The target is the bacterial enamine deaminase RidA.

Target sequence: MPARDTVWPEKPHALYKLHGYSPSVRANGFLFVSGQVGAREDGTPPEDLGEEITLAFDNLAAILAAAGASFDDVVDVTIFAIDPDTVLPLAIEQFALRFGDGPRPAITVPGTTWLSGFRFEIKAIVSLPQGAA

Starting minibinder: QEHSEFSEYLASLSPAERRKQVRRLLKEVLSADGDMEEQRALSNAIIAIYRRVQGGPAPPVSPENLKKINELYRKSQ

Predicted starting complex, target first:
């Protein structure tokens, strides 16, 4: 069995190694990105919800860049929210700023009761551009 | 008093064009000088400016971050 073809951001936060999971994996022209949370370098969230959401999107952006991709290449998104009435207005605003106004990826937005101390998580599947590393 | 060139520019645009220009500037943060924490503070500051231009609540942006945003904005022209 060939080893998984993992893609790591240039400056990974601590949770990937602490909990033993890959930031993302390439397979069959797709990149499967682990759900991104607003983790600082040491793996902790900021107190401010808006800053946490920004970090989650920046952590996603860093993985996309490492794979030679951008938000335009994302084809499927799952967003998990604790207390969606509070989280989703901020998440929707940032989503629009990152993904732009064109056709959006496929999206599912479940509510949840637990995200390991975070309030927002975004999971993405990417269709890699031809020639992307 | 540091003034935001980026804020004045965004205020002159339609809502759709504001989003496009914020998106462009957010892409540039990954190549900005500074460590991870400084880059994320810059992203938060850009989004705070956007929210204020839209008429919503937003935290104040420090003079240091306003200067960095203006510099990033000028480079992106």
């Amino acid at each position: 069995m060939p080893a998984r073809d993992t893609v790591w951001p240039e400056k990974p936060h601590a949770l990937y190694k602490l909990h033993g999971y890959s930031p993302s994996v390439r397979a069959n022209g797709f990149l499967f990105v682990s759900g991104q949370v607003g983790a600082r370098e040491d793996g902790t969230p900021p107190e401010d919800l808006g800053e946490e959401i920004t970090l989650a999107f920046d952590n996603l952006a860093a993985i996309l860049a490492a794979a030679g991709a951008s938000f335009d290449d994302v084809v499927d998104v799952t967003i998990f929210a604790i207390d969606p009435d509070t989280v989703l207005p901020l998440a929707i605003e940032q989503f629009a700023l990152r993904f732009g106004d064109g056709p959006r990826p496929a999206i599912t937005v479940p509510g949840t009761t637990w995200l390991s101390g975070f309030r927002f998580e975004i999971k993405a599947i990417v269709s890699l551009p031809q020639g992307a590393a | 008093q540091e003034h935001s060139e980026f804020s004045e520019y965004l205020a002159s645009l339609s809502p759709a064009e504001r989003r496009k220009q914020v998106r462009r500037l957010l892409k540039e943060v990954l190549s900005a000088d500074g460590d991870m924490e400084e880059q994320r503070a810059l992203s938060n500051a850009i989004i705070a400016i956007y929210r204020r231009v839209q008429g919503g609540p937003a935290p104040p942006v420090s003079p240091e971050n306003l200067k960095k945003i203006n510099e990033l904005y000028r480079k992106s022209q």

Every structure and binding effect described here is a computed prediction, not a measurement.

I need a binder at least as good as the starting design, the first template. Does the D35S variant clear that bar?

Prediction: Yes, and surpasses it. Aspartate and serine in this binder loop both merely graze the target's K11, so their own contacts don't explain the gain. It may come from new packing nearby, with the binder's L30 meeting target A62 and its M36 meeting target R40. This variant becomes the template.

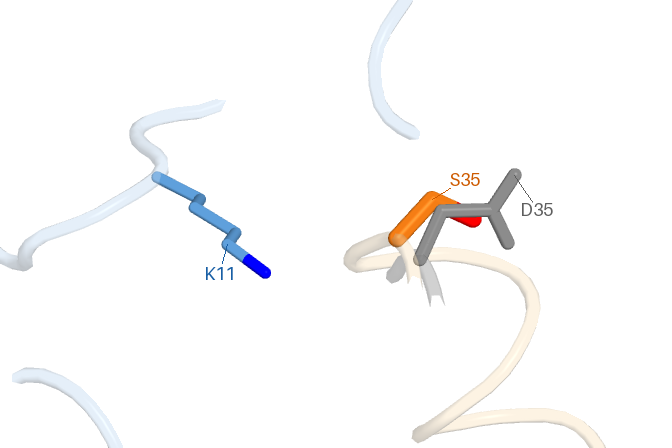
D35S beside target K11, with the old side chain in gray, the new one in orange and the target's residues in blue. Here and below, any dashes link polar atoms that lie close in one sampled model; some don't hold up in repeat predictions, and the text doesn't count them.

Is binding impaired by R19W together with S43K?

Prediction: Yes, severely. In the template, R19 on helix 2 rests against target L97 and forms a salt bridge with D101, while S43 on helix 3 hydrogen-bonds to target D58. The variant cannot be placed reliably on RidA. Tryptophan lacks the charge for the bridge and lysine may be too long, but neither change can be blamed alone. The template stays.

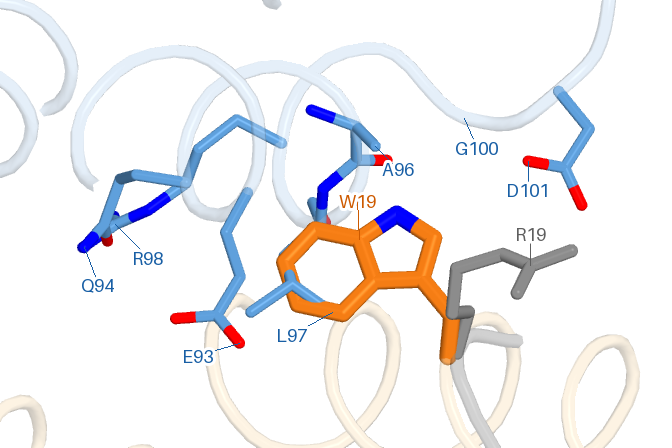
R19W, laid onto the template's pose, near target L97, R98 and D101.

Does the L26R variant hold on to the target more tightly?

Prediction: Seemingly not; its grip loosens sharply. The binder's L26, on helix 2, lies against target R98, and with arginine there no convincing complex emerges. A likely reason is that a positive charge replaces a nonpolar side chain right beside another positive charge. Leucine stays.

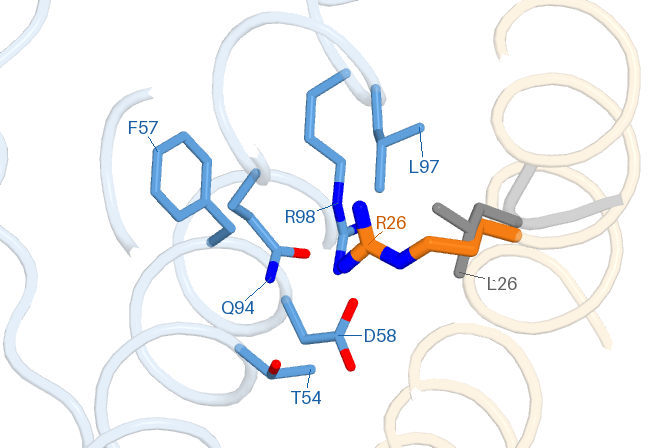
L26R, laid onto the template's pose, among target D58, Q94, L97 and R98.

Is the R51H variant at least as good as the template?

Prediction: No, it falls far short. R51, on the binder's helix 3, leans on target E93 and forms a salt bridge with it. Histidine is shorter and mostly uncharged, so it probably cannot keep that pairing, though the variant's position is too uncertain to tell. The change is dropped.

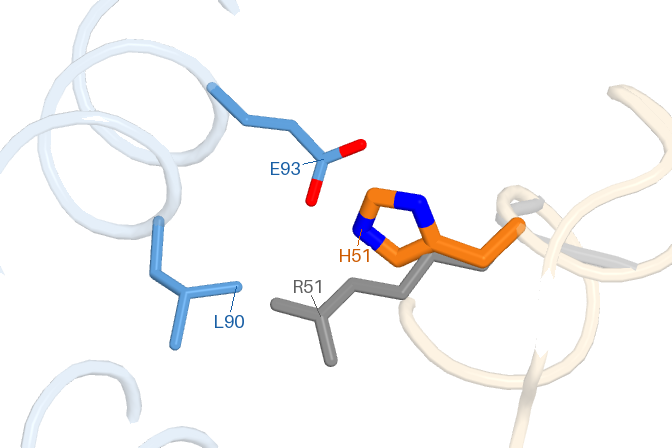
R51H, laid onto the template's pose, near target L90 and E93.

Do N44T and I47T together impair binding?

Prediction: Not at all; they enhance it. On helix 3, T44 keeps the asparagine's contact with target E51 but gives up its packing and hydrogen bond with T54. The binder's position 47 also leaves T54, and its new hydroxyl allows a hydrogen bond to target Q94. That bond may outweigh the losses, which include binder L30's contact with target A62, but neither change is tested alone. Both enter the template.

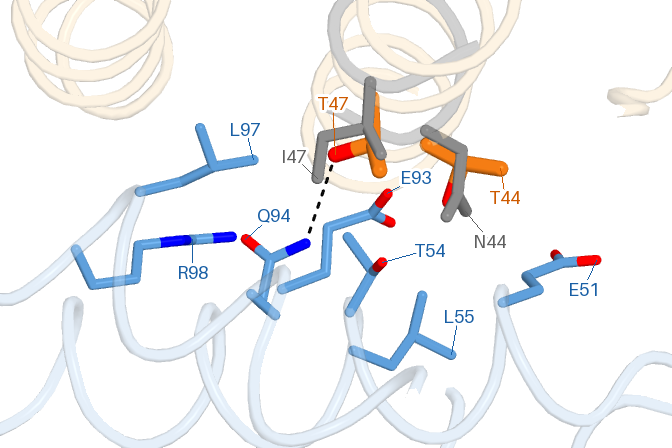
N44T and I47T with target E51, T54 and Q94.

Does the G56L variant grip the target more tightly?

Prediction: Seemingly yes. The glycine, in a binder loop, has no lasting contact with RidA, and leucine only brushes target E93. Binder L30 also returns to target A62. With so little direct contact, the benefit may be indirect, perhaps from a less flexible loop. G56L is carried forward.

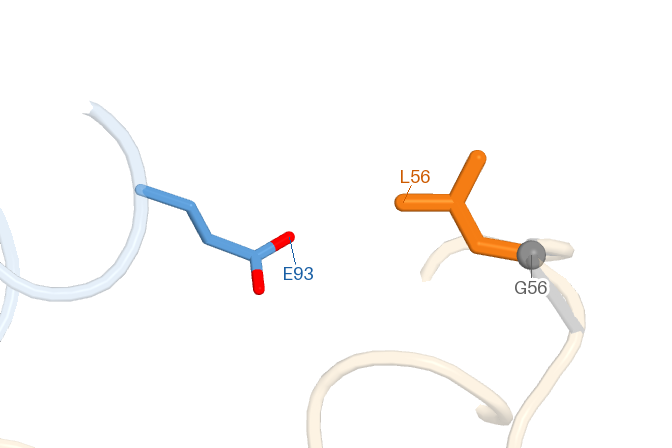
G56L near target E93.

Does the R40S variant clear the bar set by this template?

Prediction: Yes, and surpasses it. The binder's R40, on helix 3, lies across target L55 and D58 and hydrogen-bonds to N59. Serine contacts only D58, with a hydrogen bond, and binder R23 gains packing against target F99. A small side chain may let the helices settle more comfortably. S40 joins the template.

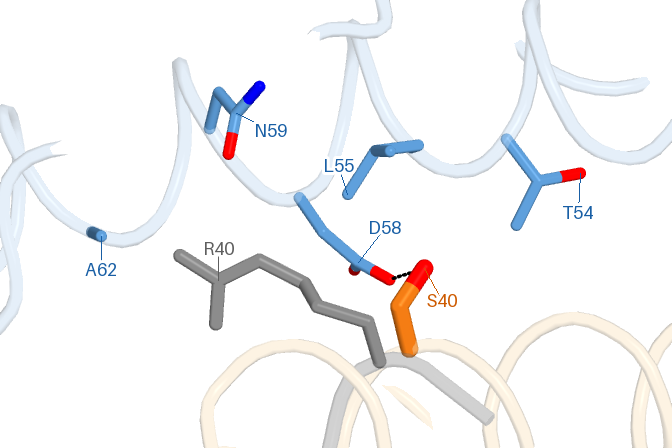
R40S beside target L55, D58 and N59.

Is binding impaired by K27E?

Prediction: No, it's preserved. K27, on the binder's helix 2, only skims target D72, and glutamate finds no regular partner. Binder L30 loses a contact with target A61 at little apparent cost. Tolerance of a charge reversal suggests that position 27 is peripheral. The template keeps lysine.

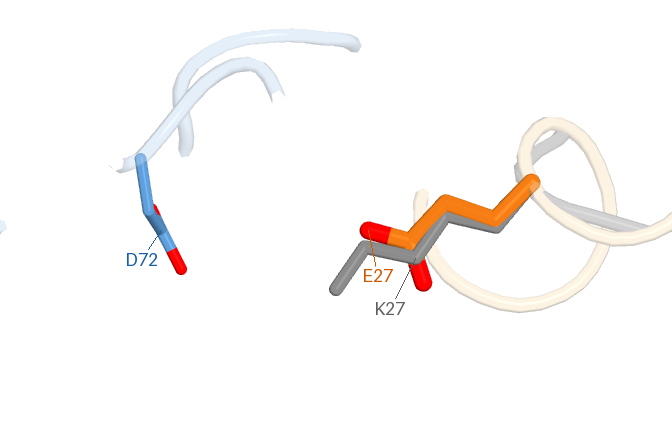
K27E near target D72.

Does the R23K variant hold on more tightly?

Prediction: Seemingly not; its grip stays similar. Lysine at this helix 2 position keeps the salt bridge to target D72 and the packing against R98 and F99. It loses touch with target L97 and G100, and its hydrogen bond moves from the backbone of R98 to that of F99. A long, positive side chain appears to be enough. The template retains R23.

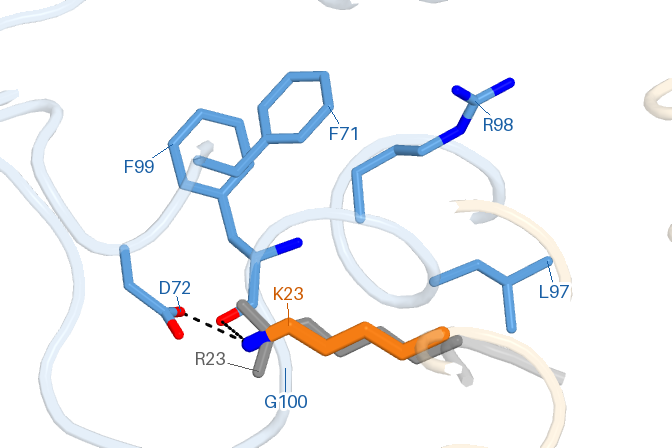
R23K with target D72, R98 and F99.

Does a variant with E37K and S40E measure up to the template?

Prediction: No, it falls far short. On helix 3, the binder's E37 rests against target R40 and hydrogen-bonds to the backbone of E41. Lysine does neither, perhaps repelled by that arginine. Glutamate at binder position 40 reaches target R40 and L55, but loses the bond to D58 and brings its negative charge near E51. Either change could be responsible, and neither is kept.

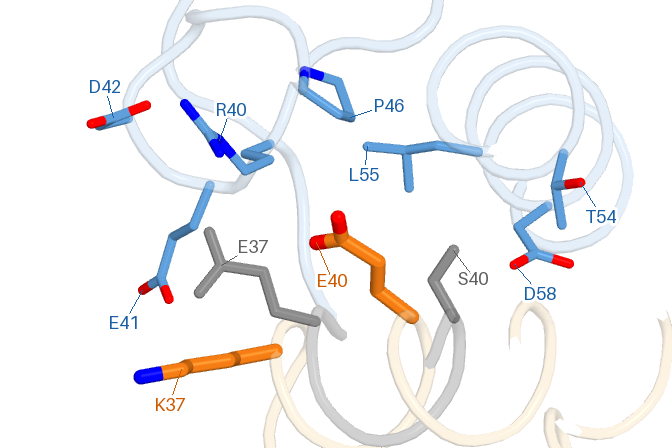
E37K and S40E with target R40, E41, L55 and D58.

Is binding impaired by L26F combined with R51Q?

Prediction: Yes, badly. Phenylalanine touches target L97 and R98, just as the template's leucine now does, while glutamine replaces the salt bridge to target E93 with a hydrogen bond. Binder R23 also loses target F99, and binder S40 its bond to D58. The missing charge would fit the R51H result, but the ring's bulk may contribute too. Both changes are dropped.

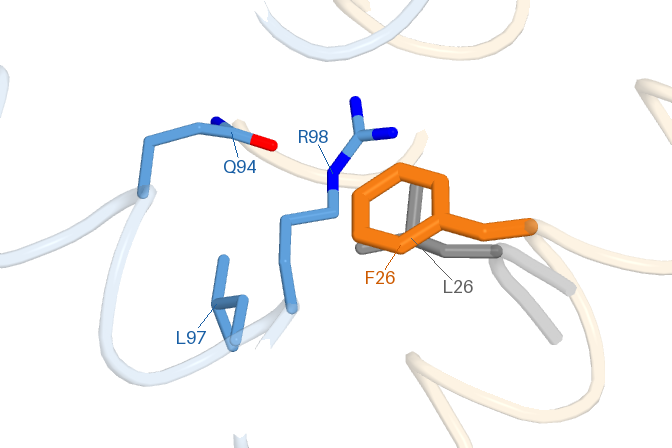
L26F beside target Q94, L97 and R98.

Does the L26A variant hold the target more firmly?

Prediction: Seemingly not; its grip is far looser. Alanine no longer reaches target L97 or R98, and again the binder's R23 loses target F99 and its S40 the bond to D58. Taken with L26R, this suggests that the position needs a nonpolar side chain long enough to span the gap. The template is unchanged.

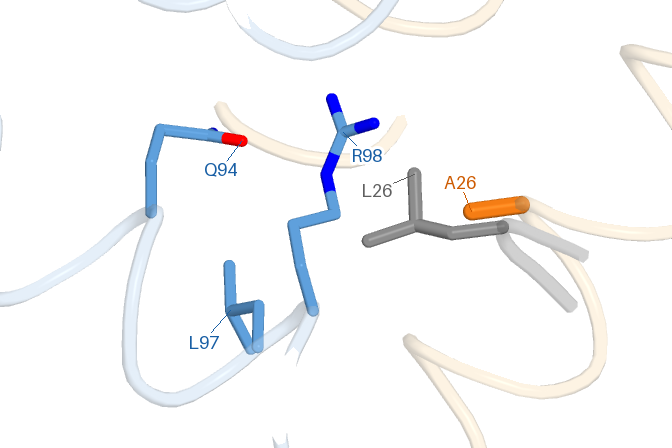
L26A beside target Q94, L97 and R98.

Does the Y50G variant at least match the template?

Prediction: No, it falls short. The ring of Y50, on the binder's helix 3, covers target E93 and L97, and glycine contacts neither. Binder M36 and S40 gain some packing, but its R19, R23 and L26 each lose some along target L97 to F99. Glycine may also destabilize the helix. Tyrosine stays.

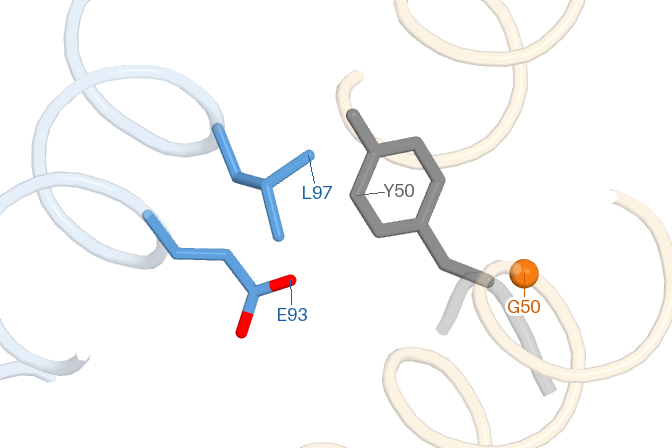
Y50G with target E93 and L97.

Do S40W and S43R together impair binding?

Prediction: Yes, severely. Both template serines hydrogen-bond to target D58, and their replacement leaves no trustworthy bound arrangement. Two large side chains on the same face of helix 3 probably crowd this patch, although their effects can't be separated. Both serines remain.

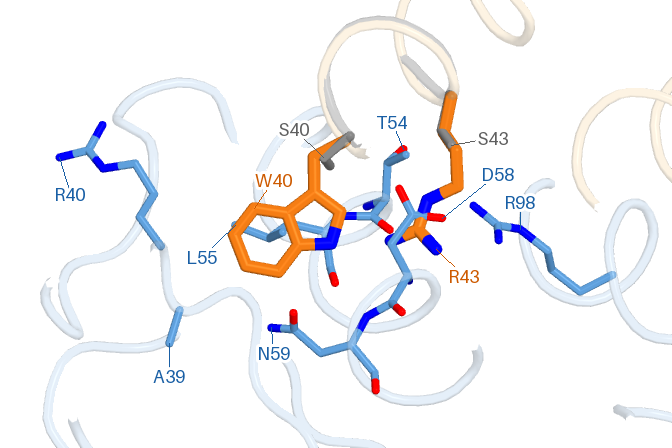
S40W and S43R, laid onto the template's pose, near target T54, L55, D58 and R98.

Does a variant with D33P and E37D hold on more tightly?

Prediction: Seemingly yes. Binder position 33, in a loop, has no lasting target contact either way, though proline may stiffen the turn. D37 keeps the glutamate's contacts and adds packing and a hydrogen bond from its own backbone to target E41, despite their like charges. Binder S35 also bonds to E41, while binder S40 loses its bond to target D58 and L30 its contact with A61. The credit belongs to the pair, and both enter the template.

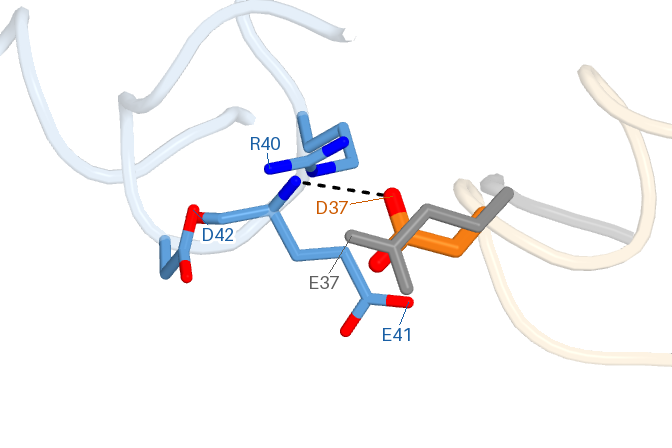
E37D with target R40, E41 and D42.

Does the D37S variant clear the new bar?

Prediction: No, it falls short. Serine removes the like-charge pairing and still hydrogen-bonds to target E41, but loses the packing against target R40 and E41. Binder S35 also lets go of E41, and binder M36 of target K11. The network around aspartate seems worth more than relief from repulsion, and D37 stays.

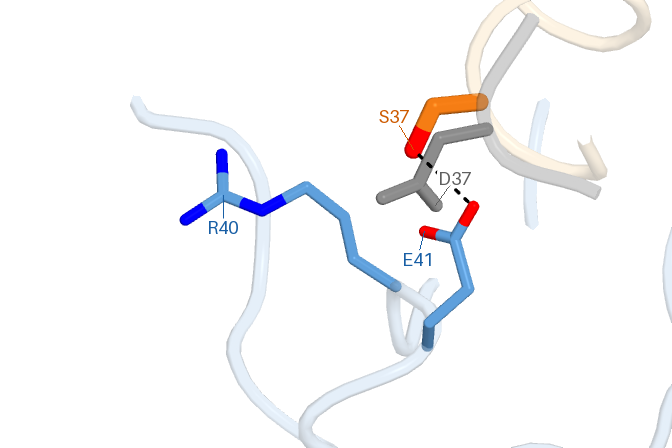
D37S with target R40 and E41.

Is binding impaired by R19S?

Prediction: Yes, heavily. Serine loses the salt bridge to target D101 and hardly reaches L97, and binder Y50 slips off target E93. With position 19 changed on its own, the result suggests that arginine's length and charge are important here. The template keeps it.

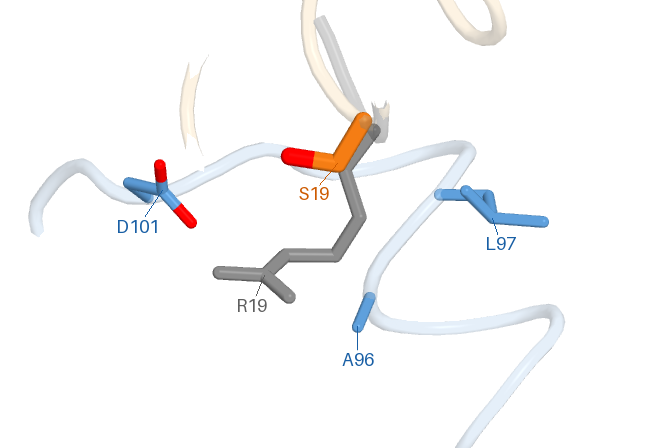
R19S near target A96, L97 and D101.

Does the S43H variant hold on to RidA more tightly?

Prediction: Seemingly not; its grip loosens greatly. The binder's S43 hydrogen-bonds to target D58, whereas the histidine variant has no dependable placement. Along with the variants carrying lysine or arginine here, this points to a site with little spare room. Serine stays.

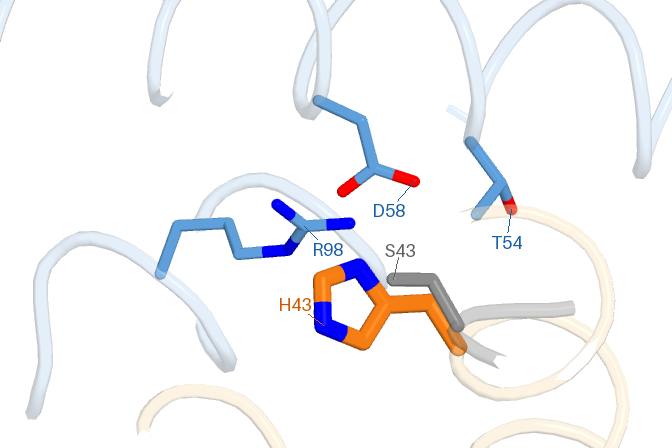
S43H among target T54, D58 and R98.

The best design overall carries D33P, D35S, E37D, R40S, N44T, I47T and G56L. It has a confidently modelled interface and is predicted to bind far better than the start.

Final sequence: QEHSEFSEYLASLSPAERRKQVRRLLKEVLSAPGSMDEQSALSTAITAIYRRVQGLPAPPVSPENLKKINELYRKSQ

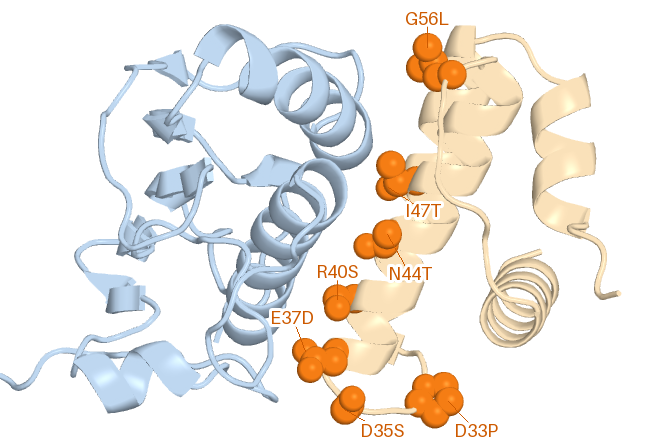
The final complex, with the target in pale blue, the binder in pale orange and side chains that differ from the start as orange spheres.

So what does RidA want from a binder? The predictions favor long, positive side chains facing its acidic residues: binder R19 for target D101, R51 for E93, and arginine or lysine at 23 for D72. They also favor nonpolar cover over target L97 and R98, supplied by the binder's V22, L26 and Y50.

Along the binder's helix 3, the predictions favor small polar residues: serine at 40, serine at 43 bonding to target D58, and the threonine pair at 44 and 47 facing target E51 and Q94. Around the start of that helix, binder S35, M36 and D37 gather on target E41, with the latter two also against target R40. Proline at binder position 33 and leucine at 56 belong to the favored design too, though contacts say little about why.

The changes expected to weaken binding are removing the positive charge at binder position 19 or 51, shrinking or charging L26, stripping the ring from Y50, swapping D37 for serine, and putting a bulky side chain at 43.